# Shaping a nanobody interface against a Coat F domain protein

The target, a Coat F domain protein from Pelotomaculum: MEQLTQMELLQLEELLRAEELAVKKSDFFADNCQDADLKKIFQESSRVHQGHLDGLLGQLRSLNGKTATGGSLI

The starting binder, a nanobody of 118 residues: ELQLVESGGGLVQAGGSLTVSCAASGRTSSNLTMGWSRQAPGKERELVAVIYSKSYTDYADTVKGRFTISRDNAKNTLYLQMNSLKPEDTAMYYCAAAESVLTPFEYWGQGTQVTVSG

This is the structural model for those sequences.
Amino acid sequence: MEQLTQMELLQLEELLRAEELAVKKSDFFADNCQDADLKKIFQESSRVHQGHLDGLLGQLRSLNGKTATGGSLI
Amino acid sequence: ELQLVESGGGLVQAGGSLTVSCAASGRTSSNLTMGWSRQAPGKERELVAVIYSKSYTDYADTVKGRFTISRDNAKNTLYLQMNSLKPEDTAMYYCAAAESVLTPFEYWGQGTQVTVSG
Repeated sequence: MEQLTQMELLQLEELLRAEELAVKKSDFFADNCQDADLKKIFQESSRVHQGHLDGLLGQLRSLNGKTATGGSLI
Repeated sequence: ELQLVESGGGLVQAGGSLTVSCAASGRTSSNLTMGWSRQAPGKERELVAVIYSKSYTDYADTVKGRFTISRDNAKNTLYLQMNSLKPEDTAMYYCAAAESVLTPFEYWGQGTQVTVSG
């Protein structure tokens, strides 16, 4: 595995940004939620999106090896 | 305003170990991308290790297997455990942070010197 197409790279980056935002929003909602059941839903949402984010980061690193060593590794 | 202060640098023998720390203050750092870069005299600064999420980490090939990045959110502190140190690891080590996994580091500490003697 050596390279993504330009479109595939852009799609991964777009999803990566979306998943990162979802984690941050889910954490914020959980922290500011008083209802215990709804808080658990937000905490679960955060965990799910964290898993997606980690998977996308791993794919981007694995498929885009030539950019791994600049500033941020991606 | 986020501020980053490194500590724990020093002189260590080749083959030894050292942990450097980065205390973050002014805001919580737990949701930031954080990492360590180093710069030896006469060389360009290079990224050493990064933590992108709560537990997802990556490393430069030159330190993989020897260095471990970690974060203690309760202490708002980032760590770099350096094992099997080599003279070429001698550098100023900088803590850095970014708001997002795809943005460049925008917050930097002033660095802590690590010197590895043969």

The site is mostly helical. The binder's CDR3 loop lies against target Glu13, Leu16, Arg17, Glu20 and Lys24. Its CDR2 loop meets target Asp27, the helical stretch from Gln50 to Arg61, and the loop residues Leu73 and Ile74. Numbering runs sequentially along each chain and follows no antibody scheme.

Every structure and every verdict on binding here comes from computation rather than measurement. Each step makes one or more substitutions in the binder and is compared with the parent sequence, the best design up to that point.

## The CDR2 tyrosines and the ends of CDR3

Step 1. Once Tyr52→Arg is in the sequence, affinity is predicted to be lower. Binder Tyr52 rests against target Leu57 and Leu73 and hydrogen bonds to the backbone of Ile74. The arginine variant has no reliable pose, so its contacts are unknown. A flexible, charged side chain may fit between these leucines less well than a ring does, at least in this sequence.

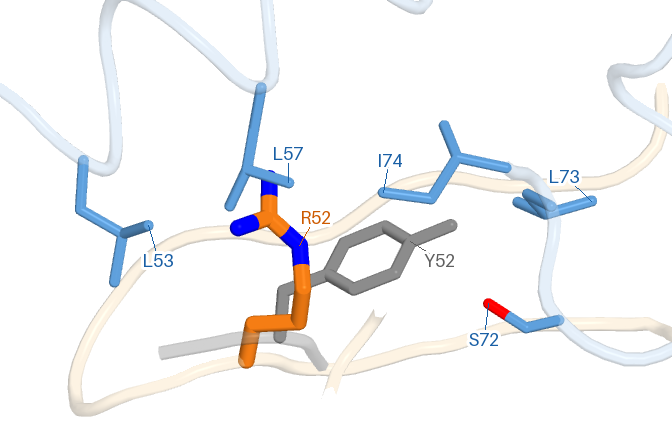
Tyr52→Arg laid onto the parent pose near target Leu57, Leu73 and Ile74, with the old side chain gray, the new one orange and target residues blue. Each close-up shows one of several predicted models, with close polar atoms joined by dashes; the text goes by what most predictions agree on, which may be fewer bonds.

Step 2. With Tyr52→Leu + Ser55→Ala, the modelled binder appears to hold the target less tightly. Leucine keeps position 52 hydrophobic but lacks the ring and hydroxyl of tyrosine, while binder Ser55 only grazes target Asp54 in the parent sequence. That makes the tyrosine the likelier loss, although the variant cannot be placed with confidence and the substitutions are not separated.

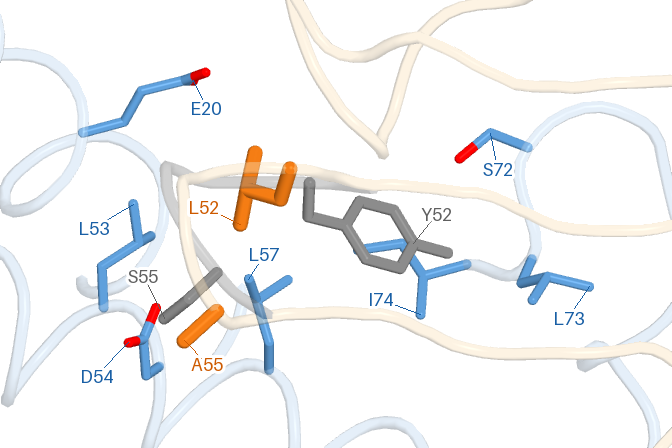
Tyr52→Leu + Ser55→Ala laid onto the parent pose near target Asp54, Leu57, Leu73 and Ile74.

Step 3. Predicted affinity after Tyr52→Leu + Ser55→Ala + Ala98→Ser stands below that of the parent sequence. The added substitution falls in CDR3, where Ala98 has no lasting contact with the target. The pose is again uncertain, and the serine does not appear to make up for the CDR2 changes.

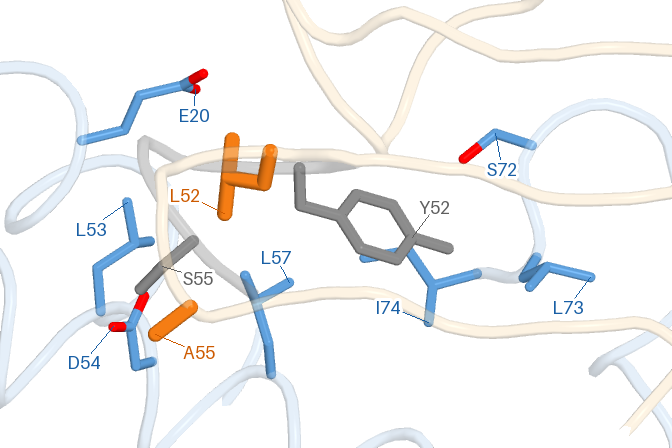
The Tyr52→Leu + Ser55→Ala part of this variant laid onto the parent pose near target Asp54, Leu57 and Leu73.

Step 4. The Tyr52→Arg + Tyr56→Leu + Asp58→Trp mutant looks like a large setback in the prediction. In the parent sequence, Tyr56 lies against target Asp54 and Leu57 and hydrogen bonds to the Gly58 backbone, while binder Asp58 forms a salt bridge with target Arg61. No dependable pose emerges. Removing both rings and the acid probably strips away much of the grip of CDR2.

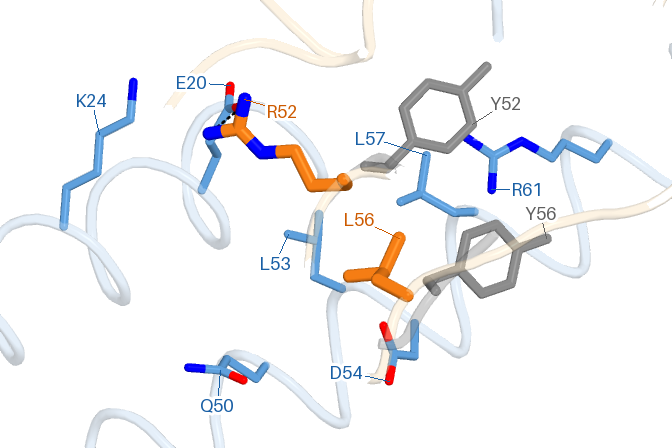
Tyr52→Arg + Tyr56→Leu, shown with target Gln50, Asp54, Leu57 and Arg61.

Step 5. In a word, the predicted effect of Ala98→Ser is neutral. The serine brushes target Thr69, where alanine has no steady partner, and a shift in pose brings binder Tyr52 against target Ala68. Neither contact yields a clear gain, so the starting design remains the parent sequence.

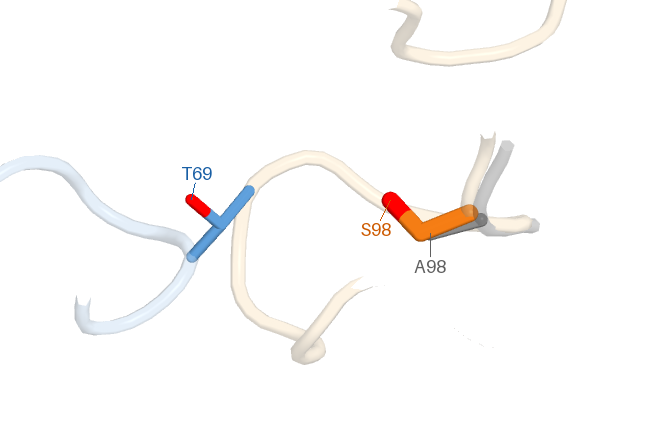
Ala98→Ser beside target Thr69.

Step 6. For this binder, Tyr52→Met + Tyr56→Ile + Leu102→Tyr greatly hinders predicted binding. Both CDR2 tyrosines lose their rings and hydroxyls. Binder Leu102, which nestles against target Glu13, Leu16 and Arg17, becomes a larger residue that may crowd that surface. With both loops altered and no trustworthy pose, the loss cannot be assigned to one position.

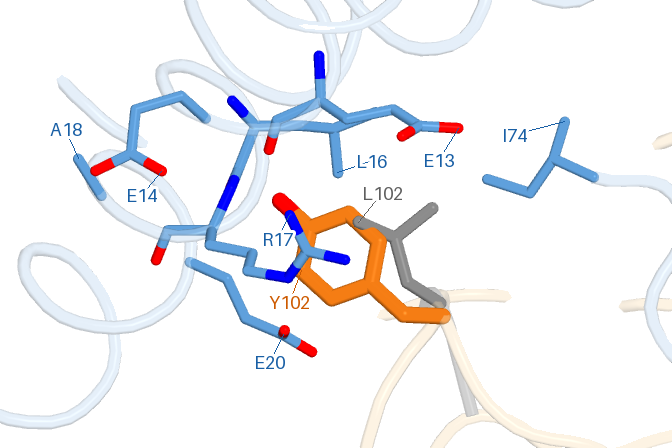
Leu102→Tyr laid onto the parent pose near target Glu13, Leu16 and Arg17.

## Around the target's charged side chains

Step 7. Once Ser53→Gly + Tyr59→Arg + Ser100→Phe is in the sequence, affinity is expected to be higher. Binder Phe100 exchanges the serine's hydrogen bond to target Glu20 for packing against Glu20 and Lys24. Charged side chains have hydrocarbon stems, and a ring can cover these while leaving their tips free.

Binder Gly53 gives up a hydrogen bond to target Gln50, and binder Arg59 loses a backbone hydrogen bond to target Arg61, only skimming Leu73. Elsewhere, target Lys24 gains a backbone hydrogen bond with binder Asn31 and a salt bridge with binder Glu99, and binder Ser55 hydrogen bonds to target Asp54. No substitution can be credited alone, and all three enter the parent sequence.

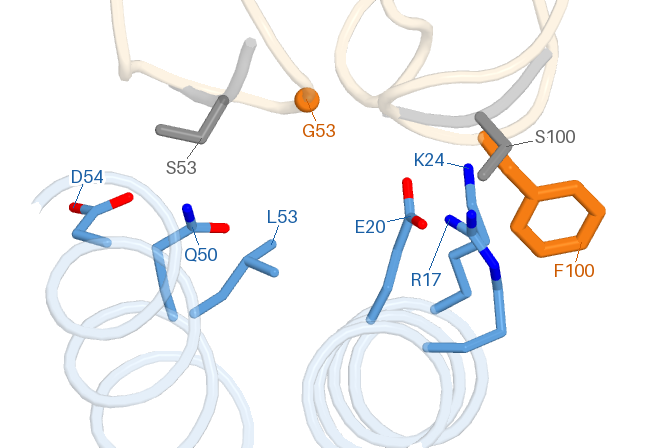
Ser53→Gly + Ser100→Phe, shown with target Glu20, Lys24, Gln50 and Asp54.

Step 8. With Lys54→Arg + Glu99→Ile, the binder is predicted to bind far less tightly. Binder Lys54 runs along target Val23 and Gln50, forming a salt bridge with Asp27 and a hydrogen bond with Ser46. Arginine keeps the charge, but its broad tip may not suit that arrangement. Isoleucine, meanwhile, cannot replace the salt bridge from binder Glu99 to target Lys24. Either change could matter, and the pose is unresolved.

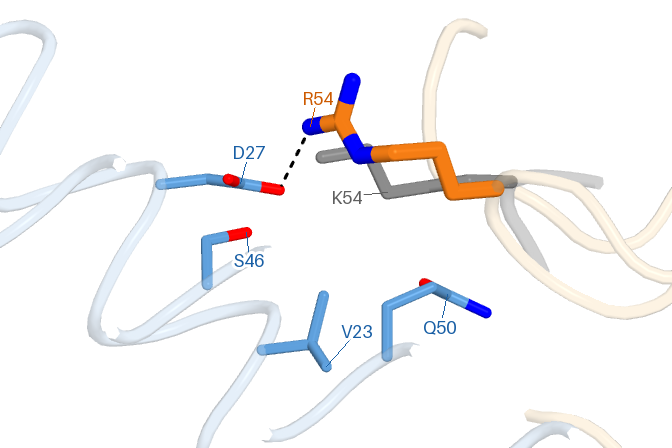
Lys54→Arg, shown with target Val23, Asp27, Ser46 and Gln50.

Step 9. Computed affinity after Tyr56→Glu + Asp58→Lys + Phe100→Tyr stands far below that of the parent sequence. The variant has no convincing pose, but the old contacts suggest repulsion. Binder Glu56 would put an acid beside target Asp54, and binder Lys58 would face target Arg61 with a like charge. Any effect of the hydroxyl added at position 100 is hidden among these changes.

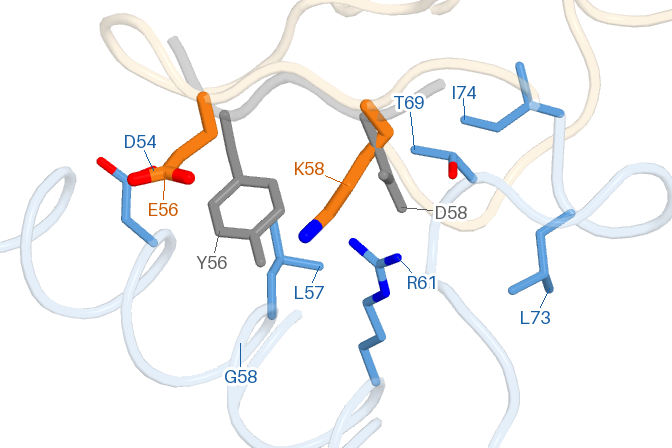
Tyr56→Glu + Asp58→Lys, shown with target Asp54, Leu57, Gly58 and Arg61.

Step 10. As modelled, the Tyr52→Gln + Asp58→Ile + Leu102→Tyr mutant looks like a long step backward. It removes the ring that meets target Leu57 and Ile74, removes the acid paired with target Arg61, and enlarges the leucine that touches target Leu16. Its own contacts cannot be established, but poorer packing together with a lost salt bridge is a plausible explanation.

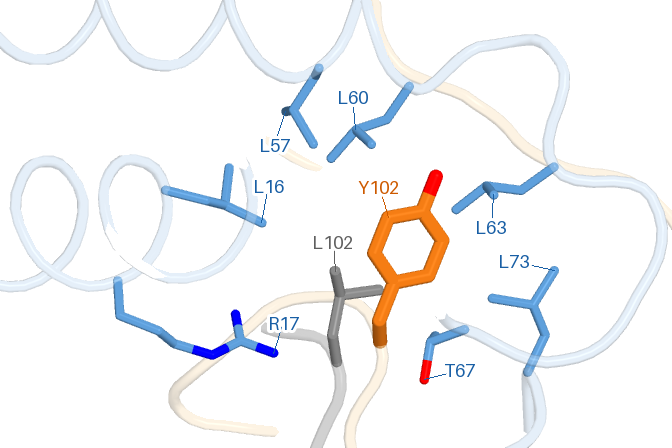
Leu102→Tyr, shown with target Leu16, Arg17, Leu57 and Leu73.

Step 11. Tried alone in the current parent sequence, Tyr52→Arg comes out, in a word, worse in the prediction. Arginine still lies against target Leu57 but loses the tyrosine's packing and hydrogen bond with Ile74. The disturbance seems to spread along CDR2: binder Lys54 loses its bonds to target Asp27 and Ser46, and binder Tyr56 no longer rests on target Asp54.

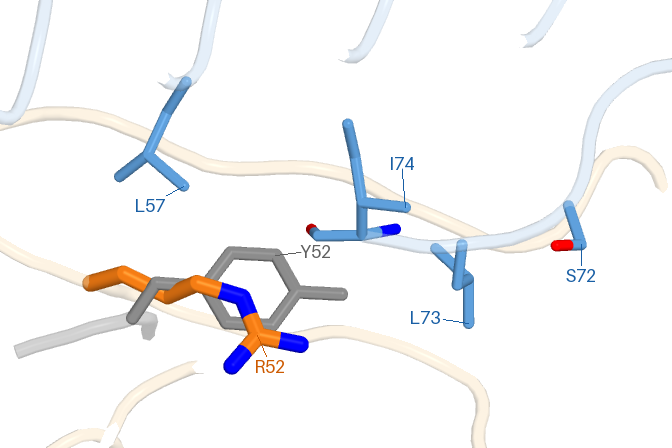
Tyr52→Arg beside target Leu57, Ser72, Leu73 and Ile74.

Step 12. For this binder, Thr33→Asn helps predicted binding. Threonine at this CDR1 position hardly reaches target Glu20, whereas asparagine hydrogen bonds to it, probably because its amide extends farther from the backbone. Binder Lys54 also gains a backbone hydrogen bond to target Gln50, and target Arg61 gains a backbone hydrogen bond with binder Arg59 and a salt bridge with framework Asp61. Binder Val101 loses its packing against target Leu16, but the net gain belongs to this single substitution, and Asn33 is carried forward.

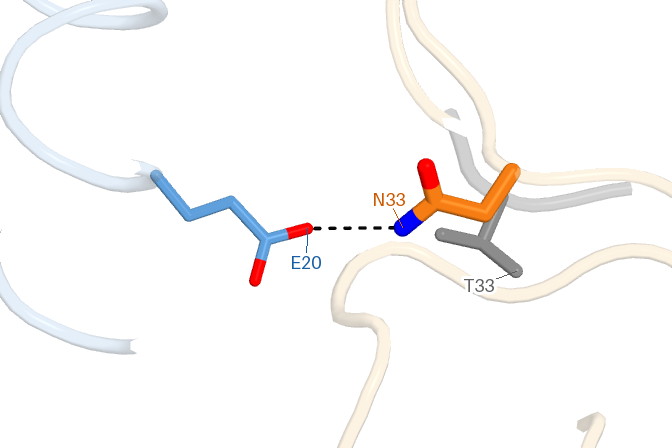
Thr33→Asn beside target Glu20.

Step 13. Once Lys54→Asn + Glu99→Tyr is in the sequence, predicted affinity is much lower. The short, neutral Asn54 keeps none of the lysine's contacts with target Asp27, Ser46 and Gln50. Binder Tyr99 retains the backbone hydrogen bond to target Lys24 but loses the salt bridge, and binder Val101 leaves target Leu57. New contacts from binder Leu47 to target Thr67 and Gly71, and from binder Tyr52 to the target's Ala68 backbone, do not compensate. As in step 8, positions 54 and 99 change together, so their shares are unknown.

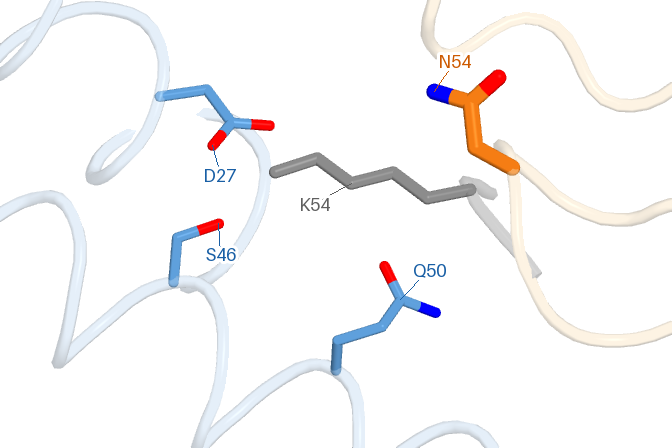
Lys54→Asn, shown with target Asp27, Ser46 and Gln50.

## Target Leu57 and the flanking helical surfaces

Step 14. With Val101→Lys, the modelled binder appears to hold the target far less tightly. Binder Val101 fits against target Glu20 and Leu57 and makes a backbone hydrogen bond to Glu20. A lysine might seem a natural partner for that glutamate, yet the variant finds no reliable pose. The position probably needs a compact nonpolar group, with little room for a long, charged chain.

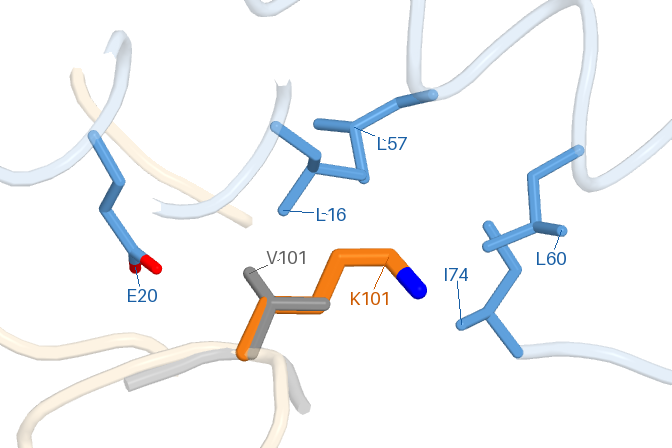
Val101→Lys laid onto the parent pose near target Leu16, Glu20 and Leu57.

Step 15. Predicted affinity after Tyr52→Arg + Ser55→Thr stands above that of the parent sequence. By now, binder Tyr52 packs only against target Leu57. Arg52 keeps that contact and adds a backbone hydrogen bond to target Gln50 and a hydrogen bond to the backbone of Leu73. Binder Thr55 preserves the serine's bond to target Asp54 while also bonding to and resting on Gln50. Elsewhere, binder Asn31 bonds to target Asp27 and binder Glu99 settles against target Lys24, although binder Val101 loses touch with target Leu57.

Both substitutions are kept. Since Arg52 alone is unfavorable in steps 1 and 11, its value seems to depend on its neighbors. Thr55, the earlier Asn33 or both may accommodate it, or Thr55 may supply the gain itself.

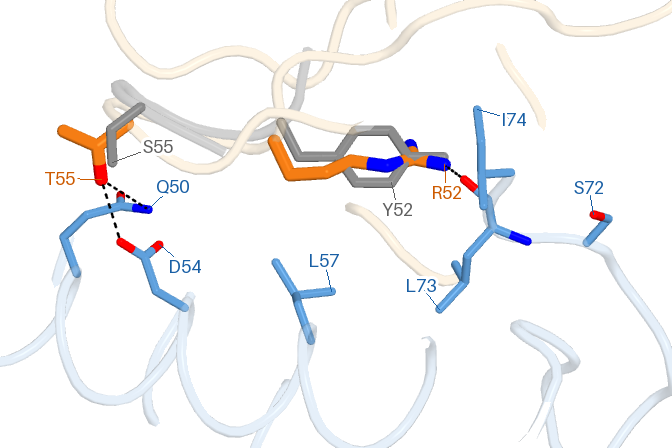
Tyr52→Arg + Ser55→Thr, shown with target Gln50, Asp54, Leu57 and Leu73.

Step 16. The Glu99→Asp mutant looks like an even trade in the prediction. The shorter acid keeps the backbone hydrogen bond to target Lys24 but loses the packing and the salt bridge. Those contacts therefore seem dispensable here, which hints that binder Lys54 is the greater loss in steps 8 and 13. The parent sequence retains Glu99.

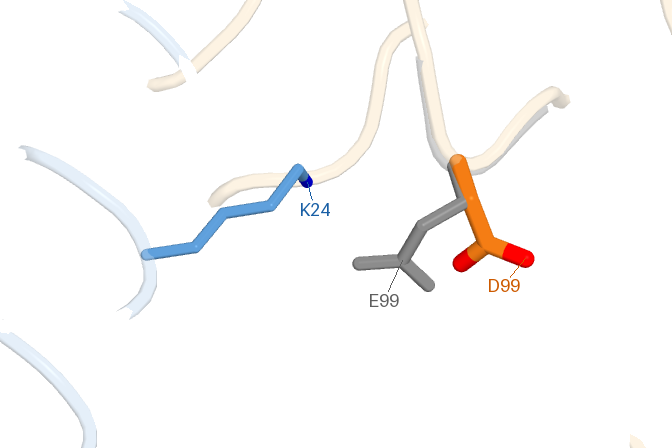
Glu99→Asp beside target Lys24.

Step 17. In brief, the predicted result of Tyr56→His + Glu99→Asp + Leu102→Asp is far worse. Asp99 is tolerated alone, so suspicion falls on the other two. Histidine offers target Asp54 and Leu57 a smaller, more polar ring. Aspartate replaces the leucine's packing against target Glu13, Leu16 and Arg17 with a charge that Glu13 may repel. Without a dependable pose, both explanations remain tentative.

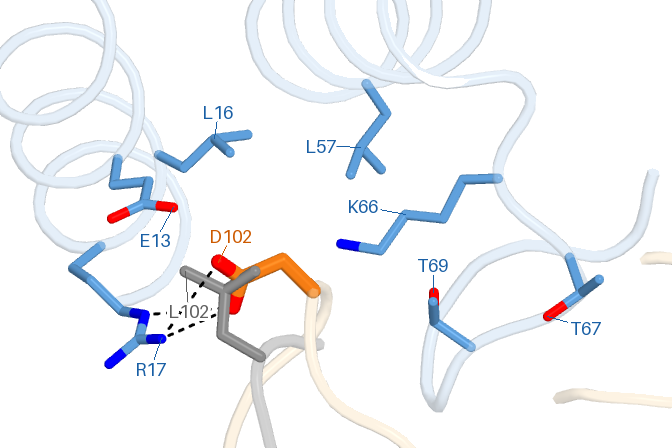
Leu102→Asp, shown with target Glu13, Leu16 and Arg17.

## The whole interface

The best design is the one from step 15: ELQLVESGGGLVQAGGSLTVSCAASGRTSSNLNMGWSRQAPGKERELVAVIRGKTYTDRADTVKGRFTISRDNAKNTLYLQMNSLKPEDTAMYYCAAAEFVLTPFEYWGQGTQVTVSG

It carries Thr33→Asn + Tyr52→Arg + Ser53→Gly + Ser55→Thr + Tyr59→Arg + Ser100→Phe. Its predicted binding is far better than that of the starting design, and its interface is modelled with moderate confidence.

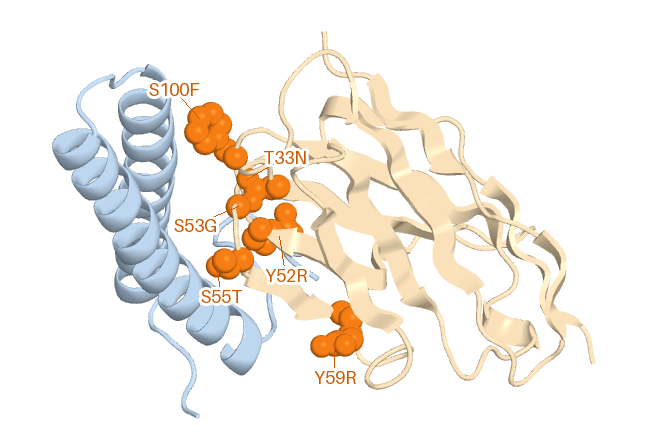
The final complex, with the target pale blue, the binder pale orange and the side chains that differ from the start as orange spheres.

In CDR2, the predictions favor matched charges around a patch of packing. Binder Lys54 pairs with target Asp27 and Ser46, binder Asp58 pairs with target Arg61, and binder Tyr56 covers target Asp54 and Leu57. Position 52 also lies against target Leu57, with tyrosine preferred in the earlier sequences and arginine succeeding only in the company of Thr55 and Asn33.

Around target Glu20, they favor a hydrogen bond donor in CDR1, Asn33, and nonpolar side chains in CDR3: a ring at position 100, a compact valine at 101 and a leucine at 102. Position 99 accepts either acid. The evidence is most direct for Asn33 and Val101, whereas the preferences at 54, 56, 58, 100 and 102 rest on combined substitutions.

The predictions argue against replacing binder Lys54, removing both CDR2 rings at once, setting like charges opposite target Asp54 or Arg61, and putting a charge at binder position 101 or a charged or bulkier side chain at 102. Although this site is rich in charged residues, it appears to want their hydrocarbon stems covered as well as their charges paired.